# Reading the interface of a minibinder and a STAS/SEC14 protein

The starting design is a 65-residue minibinder that rests its first helix, a loop and its third helix against a mostly helical face of the target, a STAS/SEC14 domain-containing protein from Hyphomicrobiales. All structures and binding outcomes here are computed predictions, not assay results.

Target sequence: MISFSIRGDGIIHLHLCPPYAETDEESYLAALDRIGEIERPYAMVVDISGHVHLSREGELRQAAWAKRTRTQISAHCLAVALVRETPNPRSQQSFSRLWNIPVHVTSDSDEAMRFATGHLPASGKRP

Starting binder sequence: GLSEEEKKLLEALKVQKAFKKRLKEASSDETIEEVFSAEEMKEAAEAMGMSVDDFYLYALVSLLN

The first helix meets the target's Arg56 and Glu59, and the loop offers its backbone to the target's Arg90. The third helix runs from the target's Lys67 to a hydrophobic patch around its Phe95. Each trial alters the best design so far, and only substitutions that improve it carry forward.

## The third helix and the loop

Q: Binder Asp54 forms a salt bridge with the target's Lys67. Does asparagine in place of Asp54 make the predicted association less stable?

A: Yes, much less stable. Asn54 still hydrogen-bonds to the lysine, but binder Leu57 loses contact with the target's Ala66 and Leu98. Asparagine is about the size of aspartate but neutral, which suggests that the charge matters.

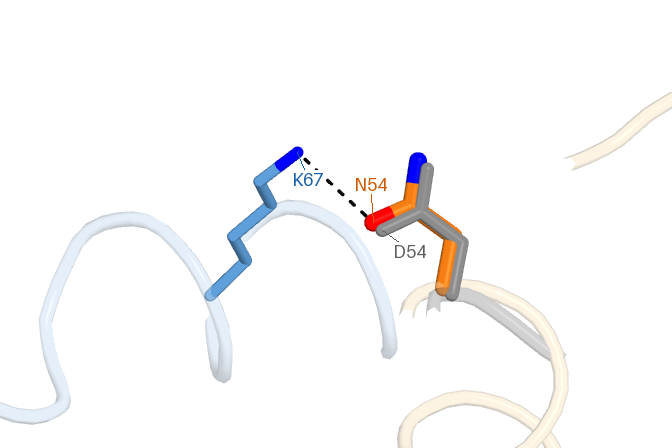
Asparagine (orange) in place of binder Asp54 (gray), with the target's Lys67 in blue. Only one of the repeated predictions is pictured each time, with dashes for its possible hydrogen bonds; the text goes by what most predictions agree on, which may be fewer bonds.

Q: Binder Glu33 pairs with the target's Arg97, and Asn65 touches the target's Leu54 and Gln62. With isoleucine in place of Glu33 and leucine in place of Asn65, would the modelled binder hold on more firmly?

A: No, less firmly. Leu65 nestles among the target's Tyr28, Ile48, Val52 and Leu54, while Ile33 only grazes Arg97. The lost salt bridge may outweigh the added packing, though neither substitution is tested alone.

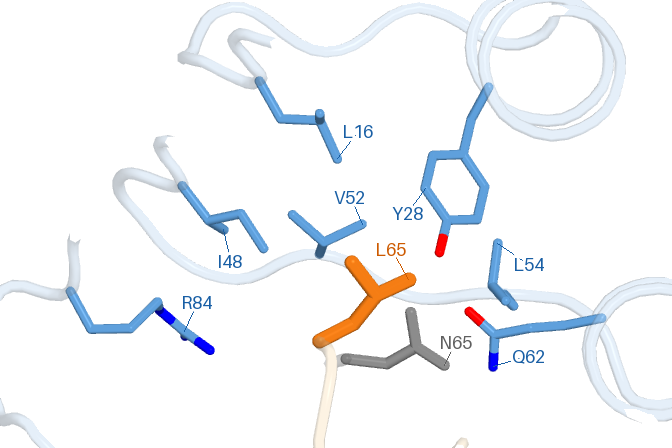
Leucine in place of Asn65, with target residues including Tyr28, Ile48, Val52 and Leu54.

Q: Binder Leu23 lies against the target's Arg90, and Leu64 against the target's Ile48, Leu82 and Phe95. Is predicted binding weaker or stronger with isoleucine in place of Leu23 and threonine in place of Leu64?

A: Far weaker. No reliable bound arrangement emerges, so there are no new contacts to read. Small, polar threonine plausibly suits the hydrophobic patch poorly, but Ile23 may also contribute.

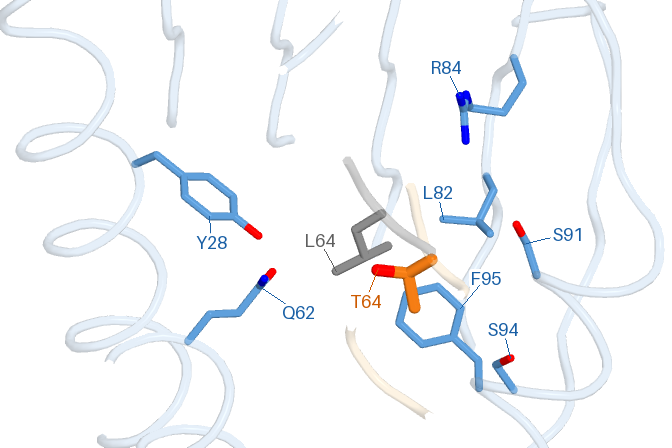
Threonine in place of Leu64, with target residues including Leu82, Arg84 and Phe95.

## Along the first helix

Q: Binder Ala12 just brushes the target's Arg56, and Gln16 hydrogen-bonds to the target's Glu59. Do leucine in place of Ala12 and tyrosine in place of Gln16 make the computed association less stable?

A: Yes, by a wide margin. Leu12 rests on the arginine and Tyr16 keeps the hydrogen bond, but binder Leu9 loses that arginine and binder Leu63 loses a backbone hydrogen bond to the target's Arg84. Two bulkier side chains may shift how the binder sits.

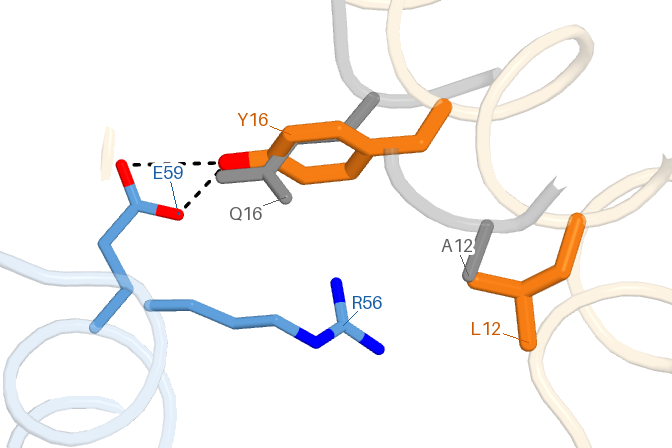
Leucine in place of Ala12 and tyrosine in place of Gln16, with the target's Arg56 and Glu59.

Q: With only methionine in place of Gln16, the partner of the target's Glu59, would the binder be expected to hold on more firmly?

A: No, about as firmly as before. Met16 makes no lasting target contact, so the glutamine's hydrogen bond appears to add little. Gln16 stays.

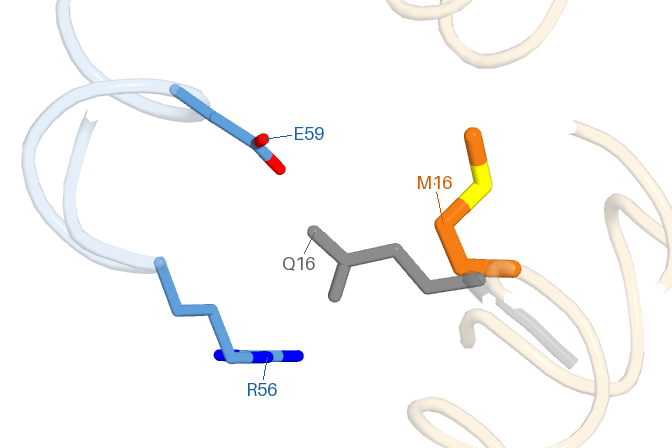
Methionine in place of Gln16, with the target's Arg56 and Glu59.

Q: Binder Glu25 has no regular partner on the target. Weaker or stronger in prediction: the binder with aspartate in place of Glu25?

A: Neither. Asp25 also stays clear of the target, which probably explains the indifference, although binder Leu13 gains contact with the target's Arg56. The starting design remains the best design so far.

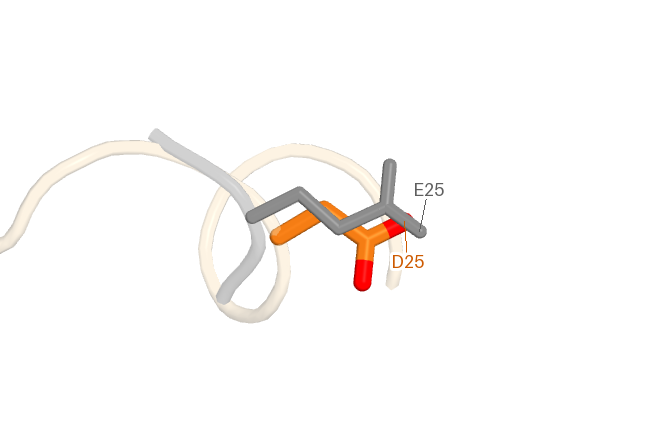
Aspartate in place of Glu25, with no target residue near enough to draw.

## Between the target's Gln62 and its Arg90 helix

Q: Binder Glu33 pairs with the target's Arg97, and Val61 sits against the target's Gln62 and Ala63. Do leucine in place of Glu33 and glutamate in place of Val61 destabilize the predicted association?

A: Yes, severely, and the binder cannot be placed with confidence. Removing a salt bridge and pushing a charge into a packed site are both plausible causes.

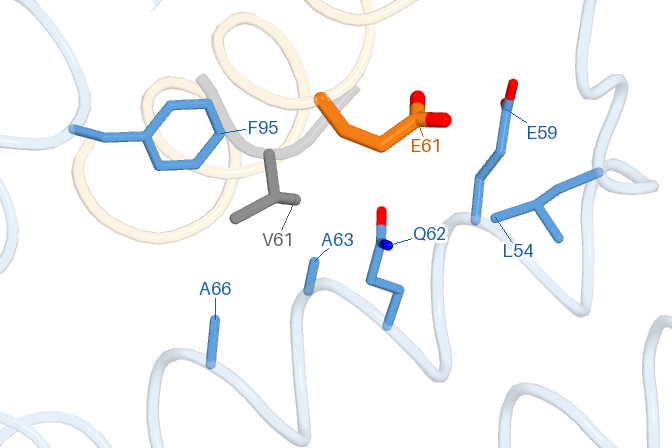
Glutamate in place of Val61, with target residues including Glu59, Gln62, Ala63 and Ala66.

Q: The backbone of binder Glu30 hydrogen-bonds to the target's Arg90, and binder Leu60 touches the target's Ser94, Phe95 and Leu98. With lysine in place of Glu30 and glutamine in place of Leu60, would the modelled hold be firmer?

A: Yes, firmer, and both substitutions carry forward. Lys30 keeps the backbone bond, and Gln60 hydrogen-bonds to the backbone of the target's Ser94. Binder Thr31 and Leu63 gain packing with the target's Gln93 and Phe95, respectively. The pair may seat the binder better, but their shares cannot be separated.

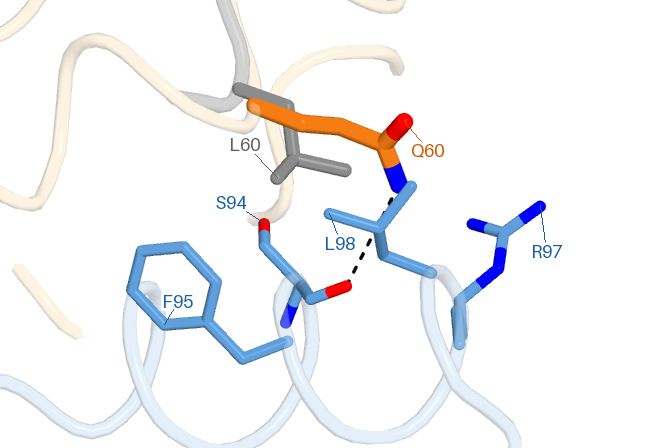
Glutamine in place of binder Leu60, with the target's Ser94, Phe95, Arg97 and Leu98.

Q: Binder Leu23 leans on the target's Arg90, Ala26 skims it, and Asp54 pairs with the target's Lys67. Is computed binding weaker or stronger with glutamate in place of Leu23, tryptophan in place of Ala26 and leucine in place of Asp54?

A: Far weaker, with no dependable picture of the complex. Losing the charge at binder position 54 could suffice, judging by the asparagine trial, though the other substitutions may hurt too.

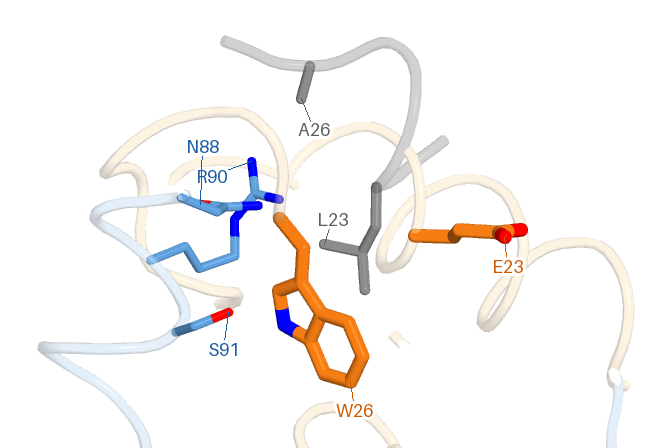
Glutamate in place of Leu23 and tryptophan in place of Ala26, laid onto the earlier design's pose beside the target's Asn88, Arg90 and Ser91.

Q: In the best design so far, binder Leu64 presses against the target's Phe95. Does alanine in place of Leu64 make the predicted association less stable?

A: Yes, less stable. Ala64 still touches Phe95 and gains a backbone hydrogen bond to the target's Arg84. However, binder Leu63 trades the target's Phe95 for Ser91, and binder Val61 loses its backbone bond to the target's Gln62. Leucine's bulk probably helps seat this end of the helix.

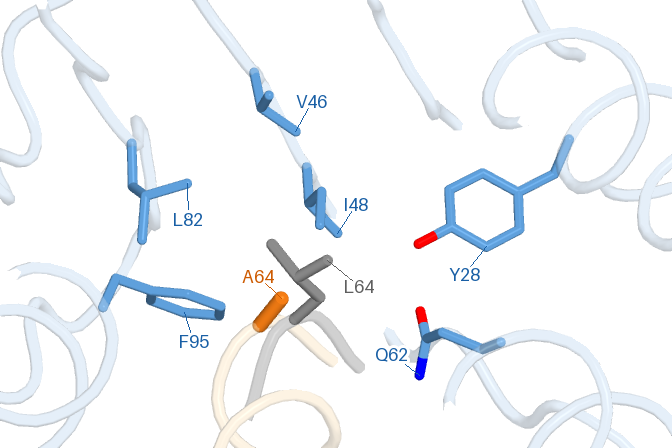
Alanine in place of Leu64, with target residues including Ile48, Leu82 and Phe95.

Q: Binder Asp53 makes no lasting contact, Gln60 bonds to the target's Ser94, and Ser62 grazes the target's Gln62. With glutamate in place of both Asp53 and Gln60, and isoleucine in place of Ser62, would the expected hold be firmer?

A: No, much looser. Glu53 stays free, and Ile62 hardly reaches the target. Glu60 gains a salt bridge with the target's Arg97 but loses the Ser94 backbone bond, and the recently gained packing of binder Thr31 and Leu63 disappears. Charged glutamate cannot donate a hydrogen bond as glutamine does, which may be part of the cost.

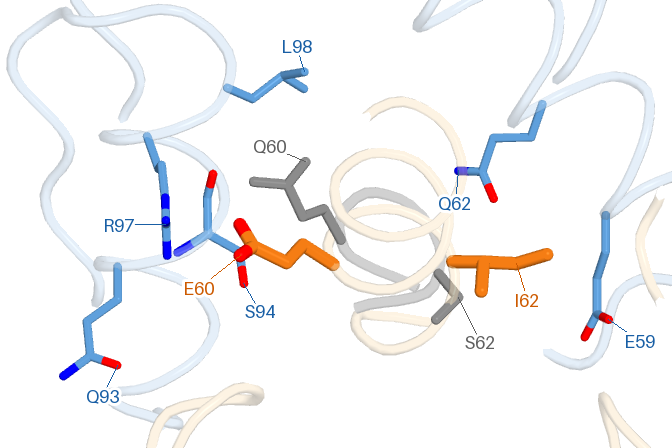
Glutamate in place of Gln60 and isoleucine in place of Ser62, with target residues including Gln62, Ser94 and Arg97.

Q: Binder Leu57 touches the target's Ala66, Lys67 and Leu98, Val61 touches the target's Gln62, Ala63 and Ala66, and Ser62 skims that glutamine. Is predicted binding weaker or stronger with isoleucine in place of Leu57, alanine in place of Val61 and leucine in place of Ser62?

A: Stronger, and all three carry forward. Ile57 gives up the target's Leu98 and Ala61 its Ala66, but Leu62 now lies against the target's Glu59. Binder Gln16, Tyr58 and Leu64 gain contacts with the target's Arg56, Leu60 and Gln62, respectively. Redistributing bulk may improve the fit, though no single substitution can take the credit.

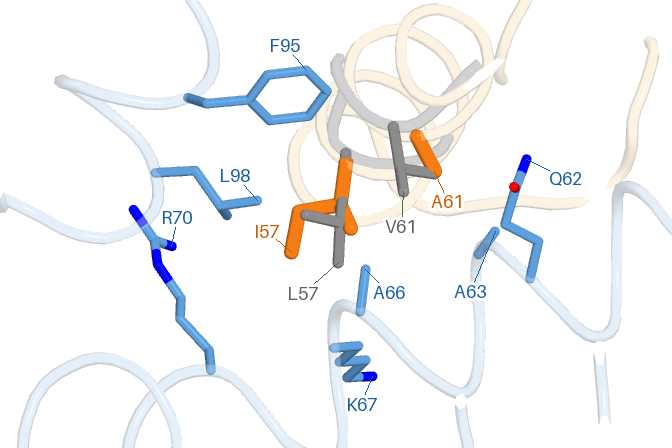
Isoleucine in place of Leu57 and alanine in place of Val61, with target residues including Gln62, Ala63, Ala66 and Lys67.

## Around the target's charged side chains

Q: Binder Leu23 meets the target's Arg90 through packing and a backbone hydrogen bond. Does tryptophan in place of Leu23 make the modelled association less stable?

A: Yes, less stable. Trp23 keeps both interactions, but binder Thr31 loses the target's Gln93. Binder Gln60 leaves the target's Leu98, and its hydrogen bond moves from the backbone of Ser94 to the side chain. The large ring may nudge this region out of position.

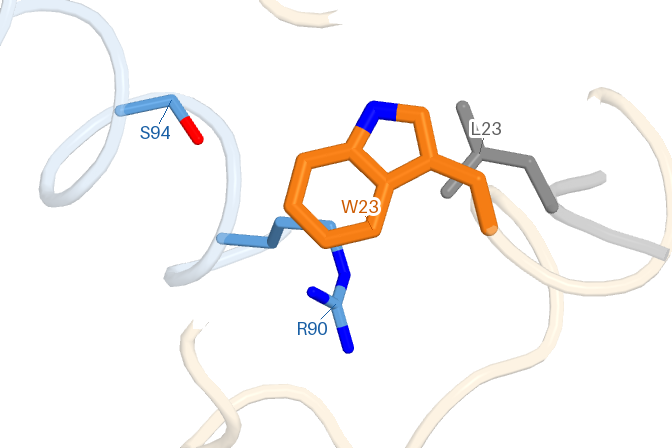
Tryptophan in place of Leu23, with the target's Arg90 and Ser94.

Q: Binder Gln16 now hydrogen-bonds to the target's Arg56 and Glu59. With arginine in place of Gln16, would the binder be predicted to hold on more firmly?

A: Yes, more firmly, and the substitution carries forward. Arg16 lies against the target's Arg56 and forms a salt bridge with its Glu59. The neutral hydrogen bond seems dispensable in the methionine trial, so charge pairing is the likely gain.

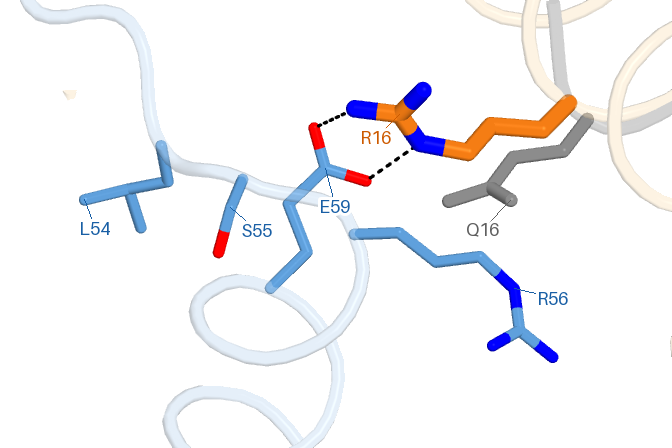
Arginine in place of Gln16, with the target's Leu54, Ser55, Arg56 and Glu59.

Q: Binder Asp54 still pairs with the target's Lys67. Weaker or stronger in prediction: the binder with tryptophan in place of Asp54?

A: Far weaker. Trp54 rests against the target's Ala63 and Lys67 but cannot form the salt bridge. As with asparagine, neutral contact appears to be a poor replacement for negative charge.

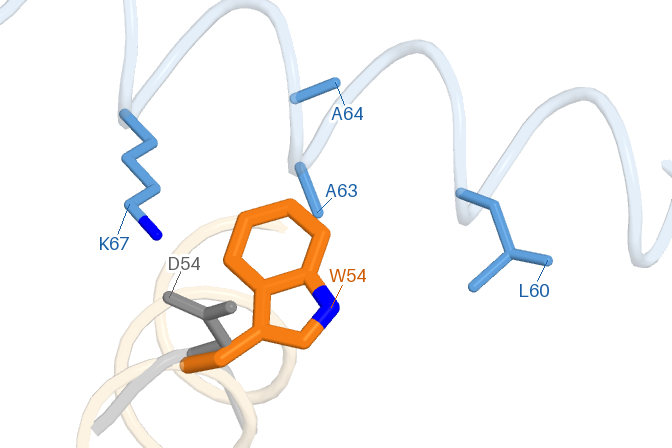
Tryptophan in place of Asp54, with the target's Leu60, Ala63, Ala64 and Lys67.

Q: Binder Tyr58 lies across the target's Glu59, Leu60 and Ala63 and hydrogen-bonds to the glutamate. Does phenylalanine in place of Tyr58 make the computed association less stable?

A: Yes, less stable. Phe58 covers the same residues but lacks the hydroxyl, which points to that hydrogen bond as a useful one.

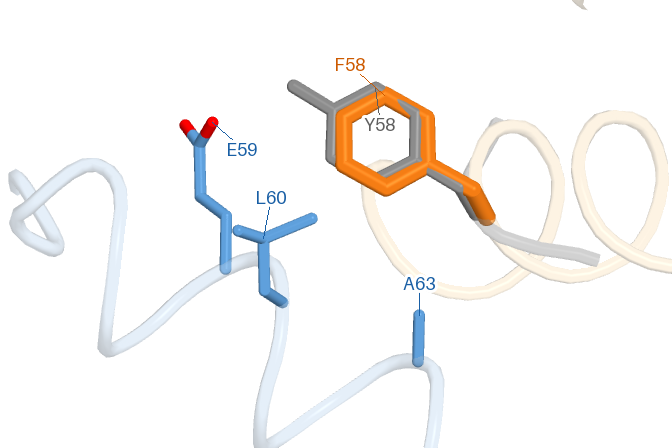
Phenylalanine in place of Tyr58, with the target's Glu59, Leu60 and Ala63.

## The whole interface

The best design overall carries Arg16, Lys30, Ile57, Gln60, Ala61 and Leu62. It is predicted to bind far better than the starting design, with a confidently modelled interface.

Final binder sequence: GLSEEEKKLLEALKVRKAFKKRLKEASSDKTIEEVFSAEEMKEAAEAMGMSVDDFYIYAQALLLN

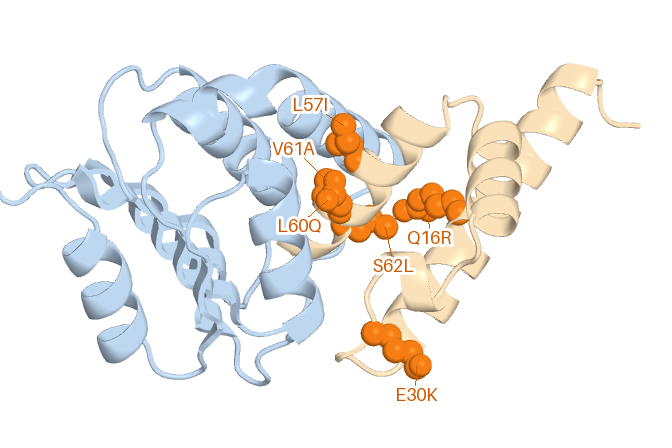
The final complex, with the target pale blue, the binder pale orange and the side chains that differ from the start as orange spheres.

Against this target, the predictions favor matched charges: a negative side chain at binder position 54 for the target's Lys67, and arginine at 16, alongside binder Lys20, for the target's Glu59. They also favor tyrosine at 58 for its hydroxyl, leucine at 64 against the target's Phe95, and leucine at 23, beside the loop backbone that holds the target's Arg90.

Other preferences rest on grouped substitutions and are less certain. These are a hydrogen-bond donor at binder position 60 for the target's Ser94 backbone, the nonpolar combination of binder Ile57, Ala61 and Leu62, and glutamate at 33 for the target's Arg97.

The predictions disfavor neutralizing binder position 54, shrinking 64, removing the hydroxyl at 58 and putting tryptophan at 23. More tentatively, they warn against glutamate at 60 or 61 and against enlarging 12 and 16 together.